# A minibinder for an anti-sigma factor antagonist

The binder covers a mostly helical surface of an anti-sigma factor antagonist from Pseudomonadota, where leucine, methionine and phenylalanine side chains lie among charged ones. It has 81 residues and meets this surface with two helices. All structures and binding changes here come from computational modelling of the interface, not from measurement.

Target: MNLELETRNDVLILRLTGRLDSSSSPELERMVNEQLGAGTQRLVFDFSALDYISSAGLRVILLAGKKLRASKGKLVLVGLRDMVREVFEMSGFLTLFAVADTVDEGLAKV

Starting binder: DDDDEDDDEEEDDEMEDKIDSLLESIAKAVQLRRALRRRMRRNGNGKELERLLKELQRAMKGARKLLRSLIKEFLFDDDQQ

Structure prediction before any mutation:
């Protein structure tokens, strides 16, 4: 998995490429915890290049959401497609988290 | 923070365990559903595959309902009564 960070107008954008599974989830979790601990309150996960997600990956997203909610921050899920979108949909995440099709649309929601 | 749930976090271990189990089940079920749909498109044994797909979808719907309720409680535990 490749993880790229970008900041736009105080919004952190995390771009995920490849597979978010039990072997790659610790890297994402470490990065998310570092950024939230440093004060990040507006976060975009960009899934447009992600081809696979496991329960370990979903858990990282869920915990990030809980931490941001506790700090009154915002989280949006962007670019969900194919199997990854189906997993988020069937897990109920799409009814509990803000979603958008593109990063630009996601930025408007955080 | 994953590691913190075992030591110093809230005593909701049962709820988190249920969430983890359901997340794993749902992720696997989505992959199975996609595989079944691909086999049905290749004109395999359509009646048996169709029955299995319907049973899988019913189980997924039940699991999704429970999972959404647990995640909502986990995310909003004292704010959304």
């Amino acid at each position: 998995m490749n993880l790229e960070l970008e900041t736009r107008n105080d919004v952190l954008i995390l771009r995920l490429t490849g597979r978010l599974d039990s072997s790659s989830s610790p890297e994402l979790e470490r990065m998310v915890n570092e950024q939230l601990g440093a004060g990040t309150q507006r976060l975009v996960f960009d899934f447009s290049a992600l081809d696979y997600i496991s329960s370990a990956g979903l858990r990282v997203i869920l915990l990030a959401g809980k931490k941001l909610r506790a700090s009154k921050g915002k989280l949006v899920l962007v670019g969900l497609r194919d199997m990854v979108r189906e997993v988020f949909e069937m897990s109920g995440f799409l009814t509990l988290f803000a979603v958008a099709d593109t990063v630009d649309e996601g930025l408007a929601k955080v | 923070d994953d590691d913190d749930e075992d030591d110093d976090e809230e005593e909701d271990d049962e709820m988190e365990d249920k969430i983890d189990s359901l997340l794993e089940s749902i992720a696997k079920a989505v992959q199975l559903r996609r595989a079944l749909r691909r086999r049905m498109r290749r004109n395999g044994n359509g009646k048996e595959l169709e029955r299995l797909l319907k049973e899988l979808q019913r189980a997924m719907k039940g699991a999704r309902k429970l999972l959404r309720s647990l995640i909502k409680e986990f995310l909003f535990d004292d704010d959304q009564q």

Each mutant is made from the reference, the best design so far, and compared with it. Substitutions are always in the binder and are dropped unless the mutant becomes the reference.

## Helix 1 and the connecting loop

Problem. I26, in helix 1, rests against the target's M90 and S91. Is I26L predicted to improve binding?

Solution. No, predicted binding is worse. L26 only grazes those residues. Leucine has the same volume as isoleucine but branches farther from the backbone, which probably fits this spot less closely.

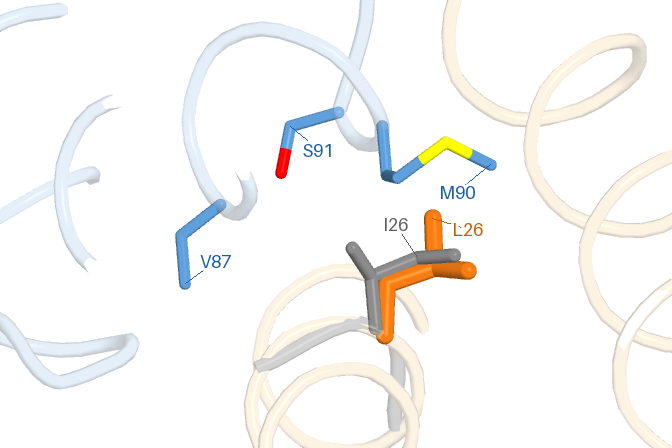
I26L near the target's V87, M90 and S91, with the old side chain gray, the new one orange and the target's residues blue. Throughout, dashed lines are the polar contacts of just the one model drawn; the description keeps to bonds found in a majority of the models.

Problem. G46, in the loop between the helices, has no lasting contact with the target. Would G46S make modelled binding better or worse?

Solution. Better, and this mutant becomes the reference. S46 also stays clear of the target, so contacts do not explain the gain. Serine may make the loop less flexible.

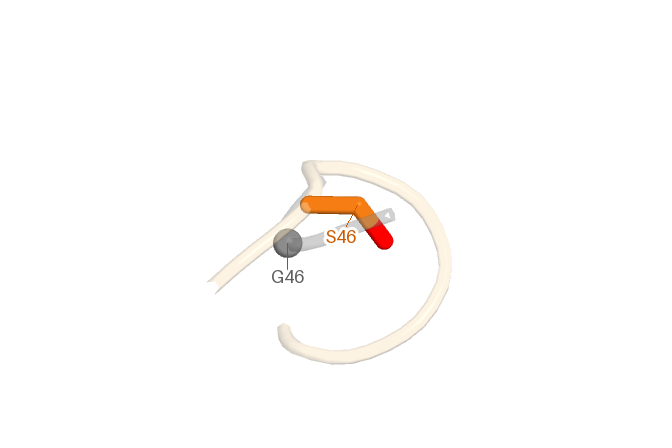
G46S, with no target residue close enough to be drawn.

## The charged rim and helix 2

Problem. D20, in helix 1, forms a salt bridge with the target's R59, while R68, in helix 2, lies against the target's L96. Does D20S/R68E hurt predicted binding?

Solution. No, it helps, and both substitutions enter the reference. S20 gives up the bridge and only brushes the target's S55 and R59. E68 meets the target's G92 and hydrogen-bonds to its T95. Elsewhere, binder E16 gains target L63, binder L23 loses target F93, and binder R64 loses target E89 and G92. Neither substitution can be credited alone.

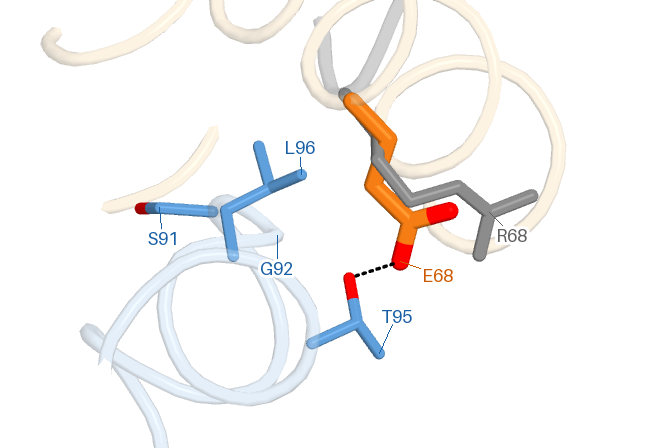
R68E beside the target's S91, G92, T95 and L96.

Problem. D79, in the tail after helix 2, forms a salt bridge with the target's R69. Does D79V raise computed binding?

Solution. No, it stays about the same. V79 makes no persistent contact. An exposed bridge on a mobile tail probably contributes little, since water competes for both charges.

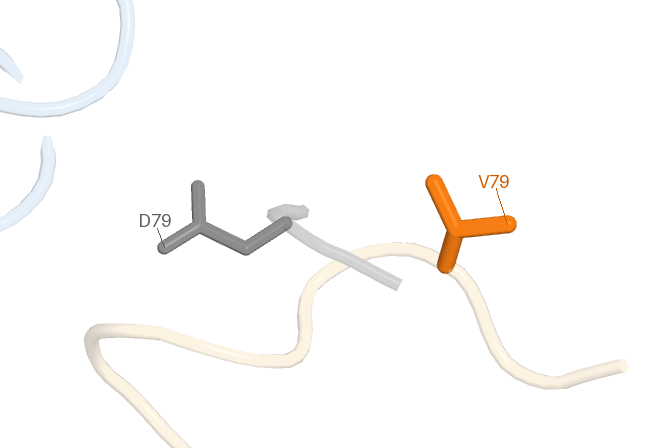
D79V, with the old binder laid onto the new pose and no target residue near enough to draw.

Problem. In helix 2, L67 touches the target's S91. F74 covers the target's L62, L63 and K66, and hydrogen-bonds to K66 through the backbone. Would L67I/F74R strengthen or weaken predicted binding?

Solution. It weakens it greatly, and the binder has no reliable modelled placement. Arginine brings positive charge toward leucines and a lysine, and isoleucine changes the shape at 67. Either or both could be responsible.

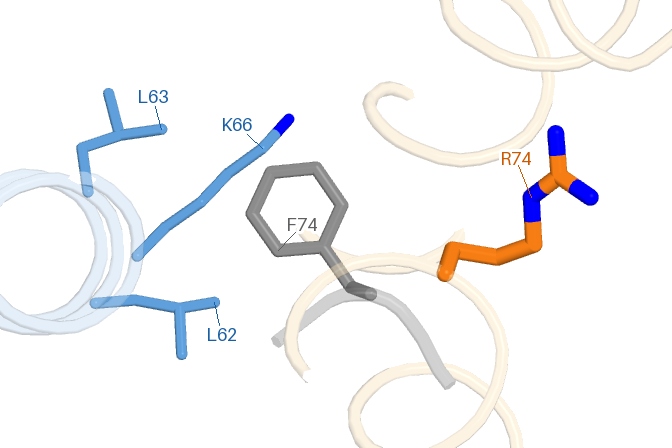
F74R with the target's L62, L63 and K66.

Problem. The reference retains the salt bridge from D79 to the target's R69. Does D79S harm modelled binding?

Solution. No, it is essentially unchanged. S79 makes only glancing contact with R69. Both a polar and a nonpolar replacement are tolerated, suggesting that this bridge is dispensable.

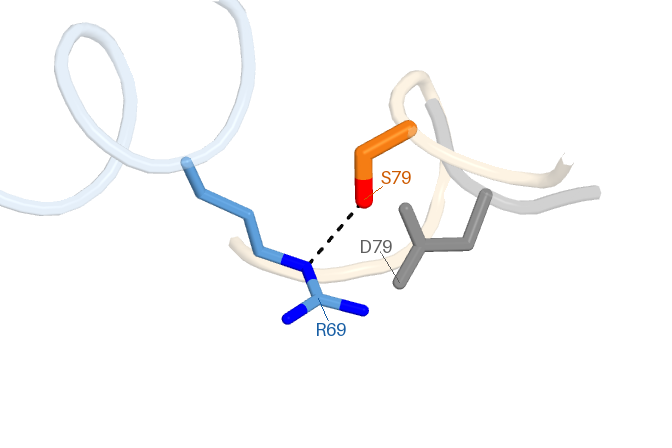
D79S near the target's R69.

## Around the target's M90 and L96

Problem. I26 still sits against the target's M90 and S91. Does I26L improve predicted binding now that the reference carries D20S/G46S/R68E?

Solution. No, it is far worse. L26 again scarcely reaches either residue. Binder E68 shifts from target G92 to L96, and binder L75 gains a backbone hydrogen bond with target R69. A loss in both backgrounds suggests that isoleucine's shape matters.

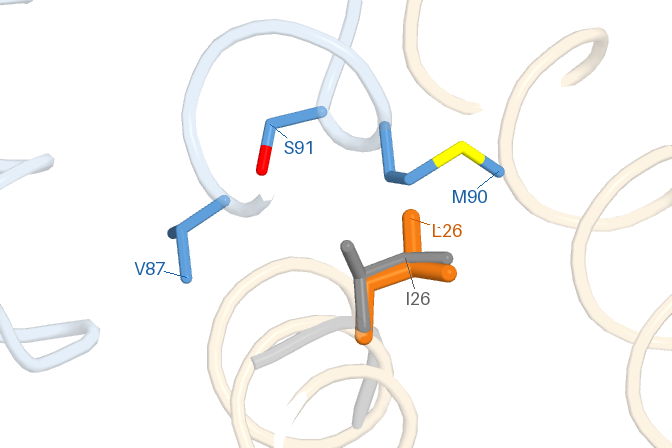
I26L facing the target's V87, M90 and S91.

Problem. K72, in helix 2, leans on the target's L96. Would K72R be expected to bind better or worse?

Solution. Neither, as predicted binding hardly moves. R72 keeps the L96 contact, and binder E68 and L75 shift as in the previous mutant. Lysine and arginine both have a hydrocarbon stem, which probably serves equally well against leucine.

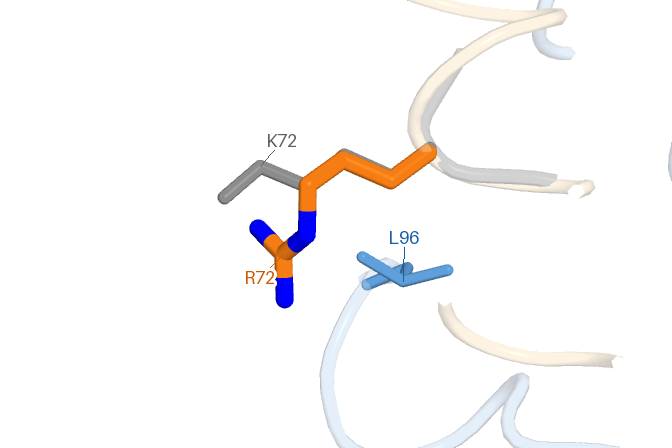
K72R next to the target's L96.

Problem. In helix 2, M60 contacts the target's M90, while E68 touches the target's G92 and hydrogen-bonds to its T95. Does M60H/E68H hurt computed binding?

Solution. Yes, severely. H60 still meets M90, and H68 keeps the T95 bond while trading G92 for L96. Such similar contacts leave the large loss unexplained. A rigid, polar ring may be a poor stand-in for methionine, but the two effects cannot be separated.

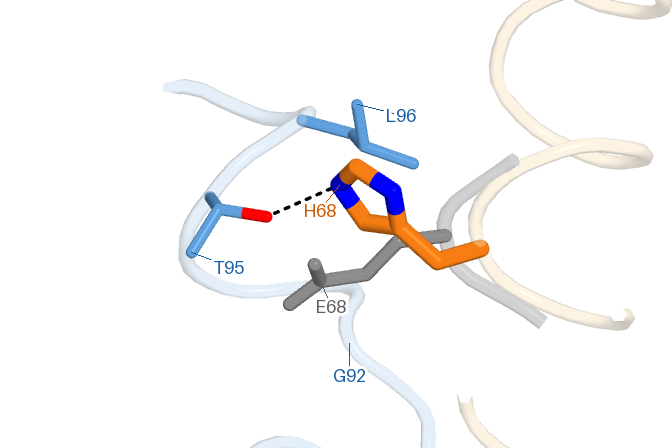
E68H among the target's G92, T95 and L96.

Problem. L67, in helix 2, nestles against the target's S91. Does L67E increase predicted binding?

Solution. No, it falls sharply, and no dependable bound arrangement emerges. Glutamate probably puts an unpaired charge where the interface needs a nonpolar side chain.

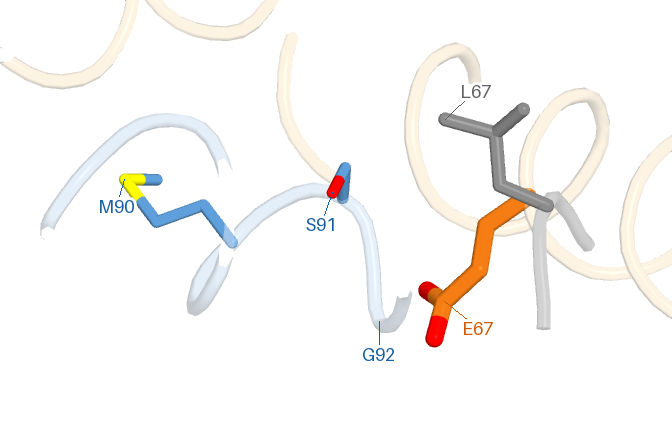
L67E close to the target's M90, S91 and G92.

## The two ends of the nonpolar patch

Problem. Q31, in helix 1, just grazes the target's Y52. Would Q31I make modelled binding better or worse?

Solution. Neither, it remains about level. I31 settles against Y52, and binder L75 gains the backbone hydrogen bond with target R69. The added nonpolar contact may be too peripheral to matter.

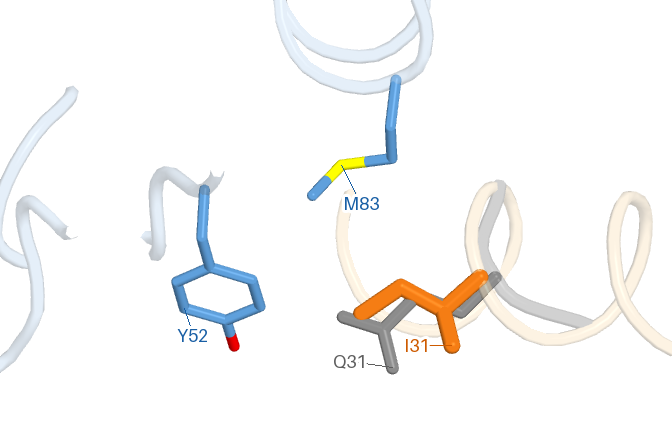
Q31I with the target's Y52 and M83.

Problem. The ring of F74 spans the target's L62, L63 and K66. Does F74M damage predicted binding?

Solution. Yes, it does. M74 keeps L62 and K66 but loses L63 and the backbone hydrogen bond. Binder E16 also loses target L63 and binder L75 loses target L62, although binder V30 gains target M83. A slender, flexible chain probably covers this patch less well than phenylalanine.

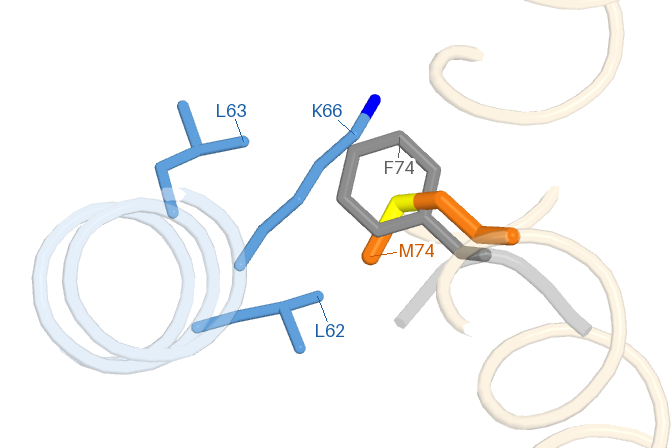
F74M over the target's L62, L63 and K66.

Problem. R33, in helix 1, forms a salt bridge with the target's E86, and I71, in helix 2, contacts the target's F93 and L96. Does R33M/I71F improve computed binding?

Solution. No, it is worse. M33 touches E86 without pairing charges, and binder R37 forms a bridge there instead. F71 adds the target's L62, while binder E68 loses target G92 and its bond to T95. The ring may displace its neighbours, or the R33 bridge may be missed; the pair leaves this open.

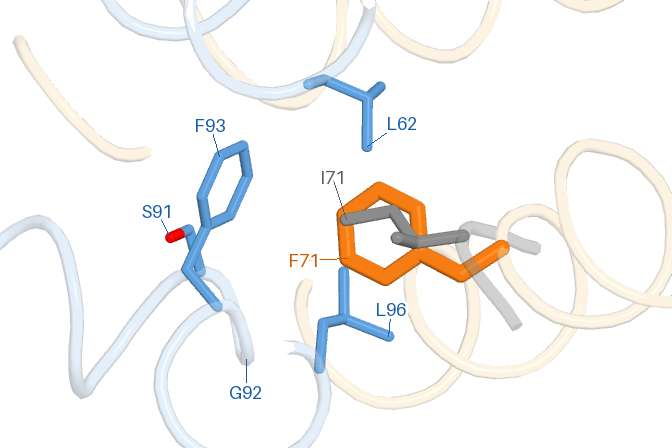
I71F amid the target's L62, S91, G92, F93 and L96.

Problem. I26 lies against the target's M90 and S91, and K72 against its L96. Would I26R/K72Y be predicted to bind better or worse?

Solution. Worse, and the binder adopts a different pose. R26 keeps only M90, and Y72 has no stable contact. The loss is consistent with a preference for isoleucine at 26, though K72Y may share the blame.

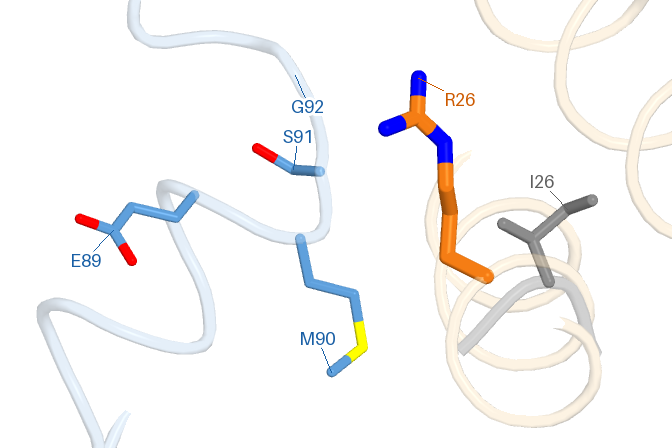
I26R near the target's E89, M90, S91 and G92, with the old binder laid onto the new pose.

## Along the target's helix from S55 to K66

Problem. A27, in helix 1, only just reaches the target's V87. Does A27F hurt modelled binding?

Solution. No, it is essentially unchanged. F27 extends to the target's Y52 and S54. Binder E24 gains a hydrogen bond to target S55 and binder R37 a bridge to target E86, while binder L23 loses S55. The gains may be offset by the cost of accommodating a large ring.

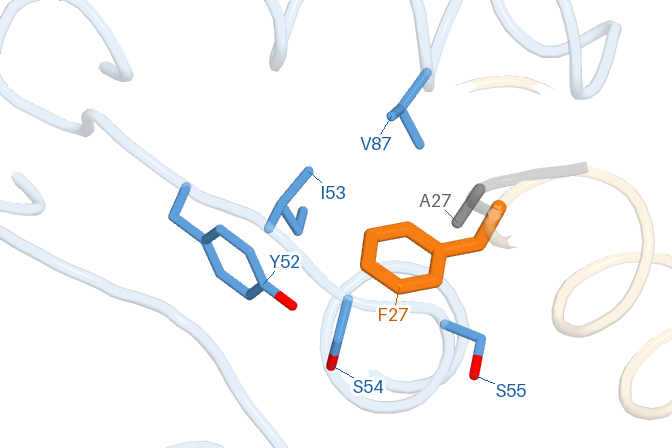
A27F beside the target's Y52, I53, S54, S55 and V87.

Problem. E24, in helix 1, skims the target's S55, and F74 covers the target's L62, L63 and K66. Does E24Q/F74W strengthen predicted binding?

Solution. No, it weakens it. Both new residues keep the old contacts, but binder E16 loses target L63, and binder L75 loses target L62 and F97. The larger tryptophan may hold its neighbours off the surface, although an effect of E24Q cannot be excluded.

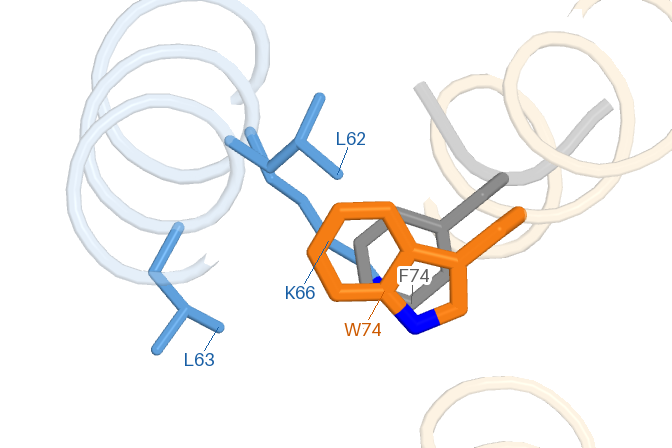
F74W against the target's L62, L63 and K66.

Problem. The methyl group of A27 makes only light contact with the target's V87. Would A27V make computed binding better or worse?

Solution. Better, and this mutant becomes the reference. V27 fits against the target's S54 and V87. Binder Q31 also gains target M83, and binder D77 forms a salt bridge with target K66. Valine seems to fill a small gap that alanine leaves open and phenylalanine overshoots.

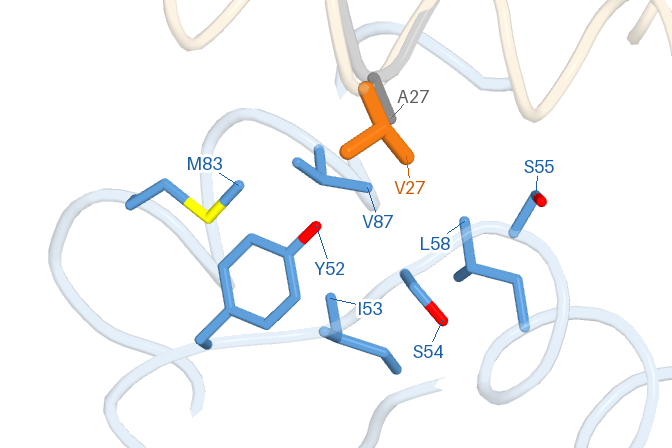
A27V surrounded by the target's Y52, I53, S54, S55, L58, M83 and V87.

## The interface as a whole

The best design carries D20S/A27V/G46S/R68E. It is predicted to bind far better than the starting binder, and its interface is modelled with confidence.

Final binder: DDDDEDDDEEEDDEMEDKISSLLESIVKAVQLRRALRRRMRRNGNSKELERLLKELQRAMKGARKLLESLIKEFLFDDDQQ

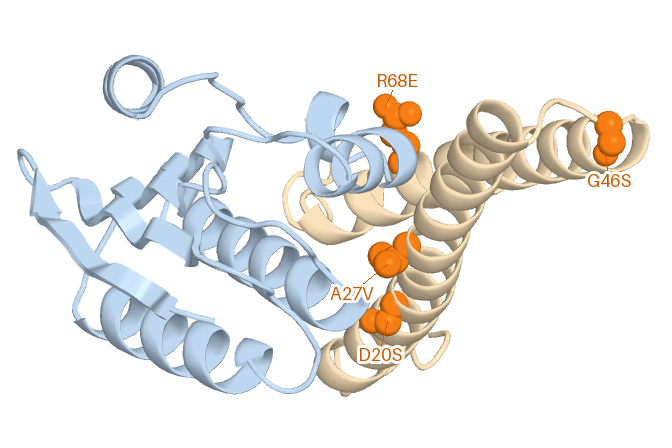
The final complex, with the target pale blue, the binder pale orange and side chains that differ from the start as orange spheres.

The predictions favor closely fitted nonpolar side chains at the centre. Helix 1 needs isoleucine at 26 against the target's M90 and S91, and does best with valine at 27 against its S54 and V87, flanked by binder L23 and V30. In helix 2, they favor leucine at 67 against the target's S91 and phenylalanine at 74 over its L62, L63 and K66. Binder M60 and I71 are worth keeping, though each was changed only in a pair.

At the rim, the best design pairs binder E16 with target R59, and binder R33 and R34 with target E86. It also benefits from S46 in the loop and from S20 and E68 together. Binder positions 31 and 79 appear tolerant, and 72 accepts lysine or arginine.

The predictions argue against charge at 67, leucine at 26 and methionine at 74. With less certainty, they also disfavor arginine at 26 or 74 and larger rings at 71 or 74. On this surface, a side chain's fit appears to matter more than its reach.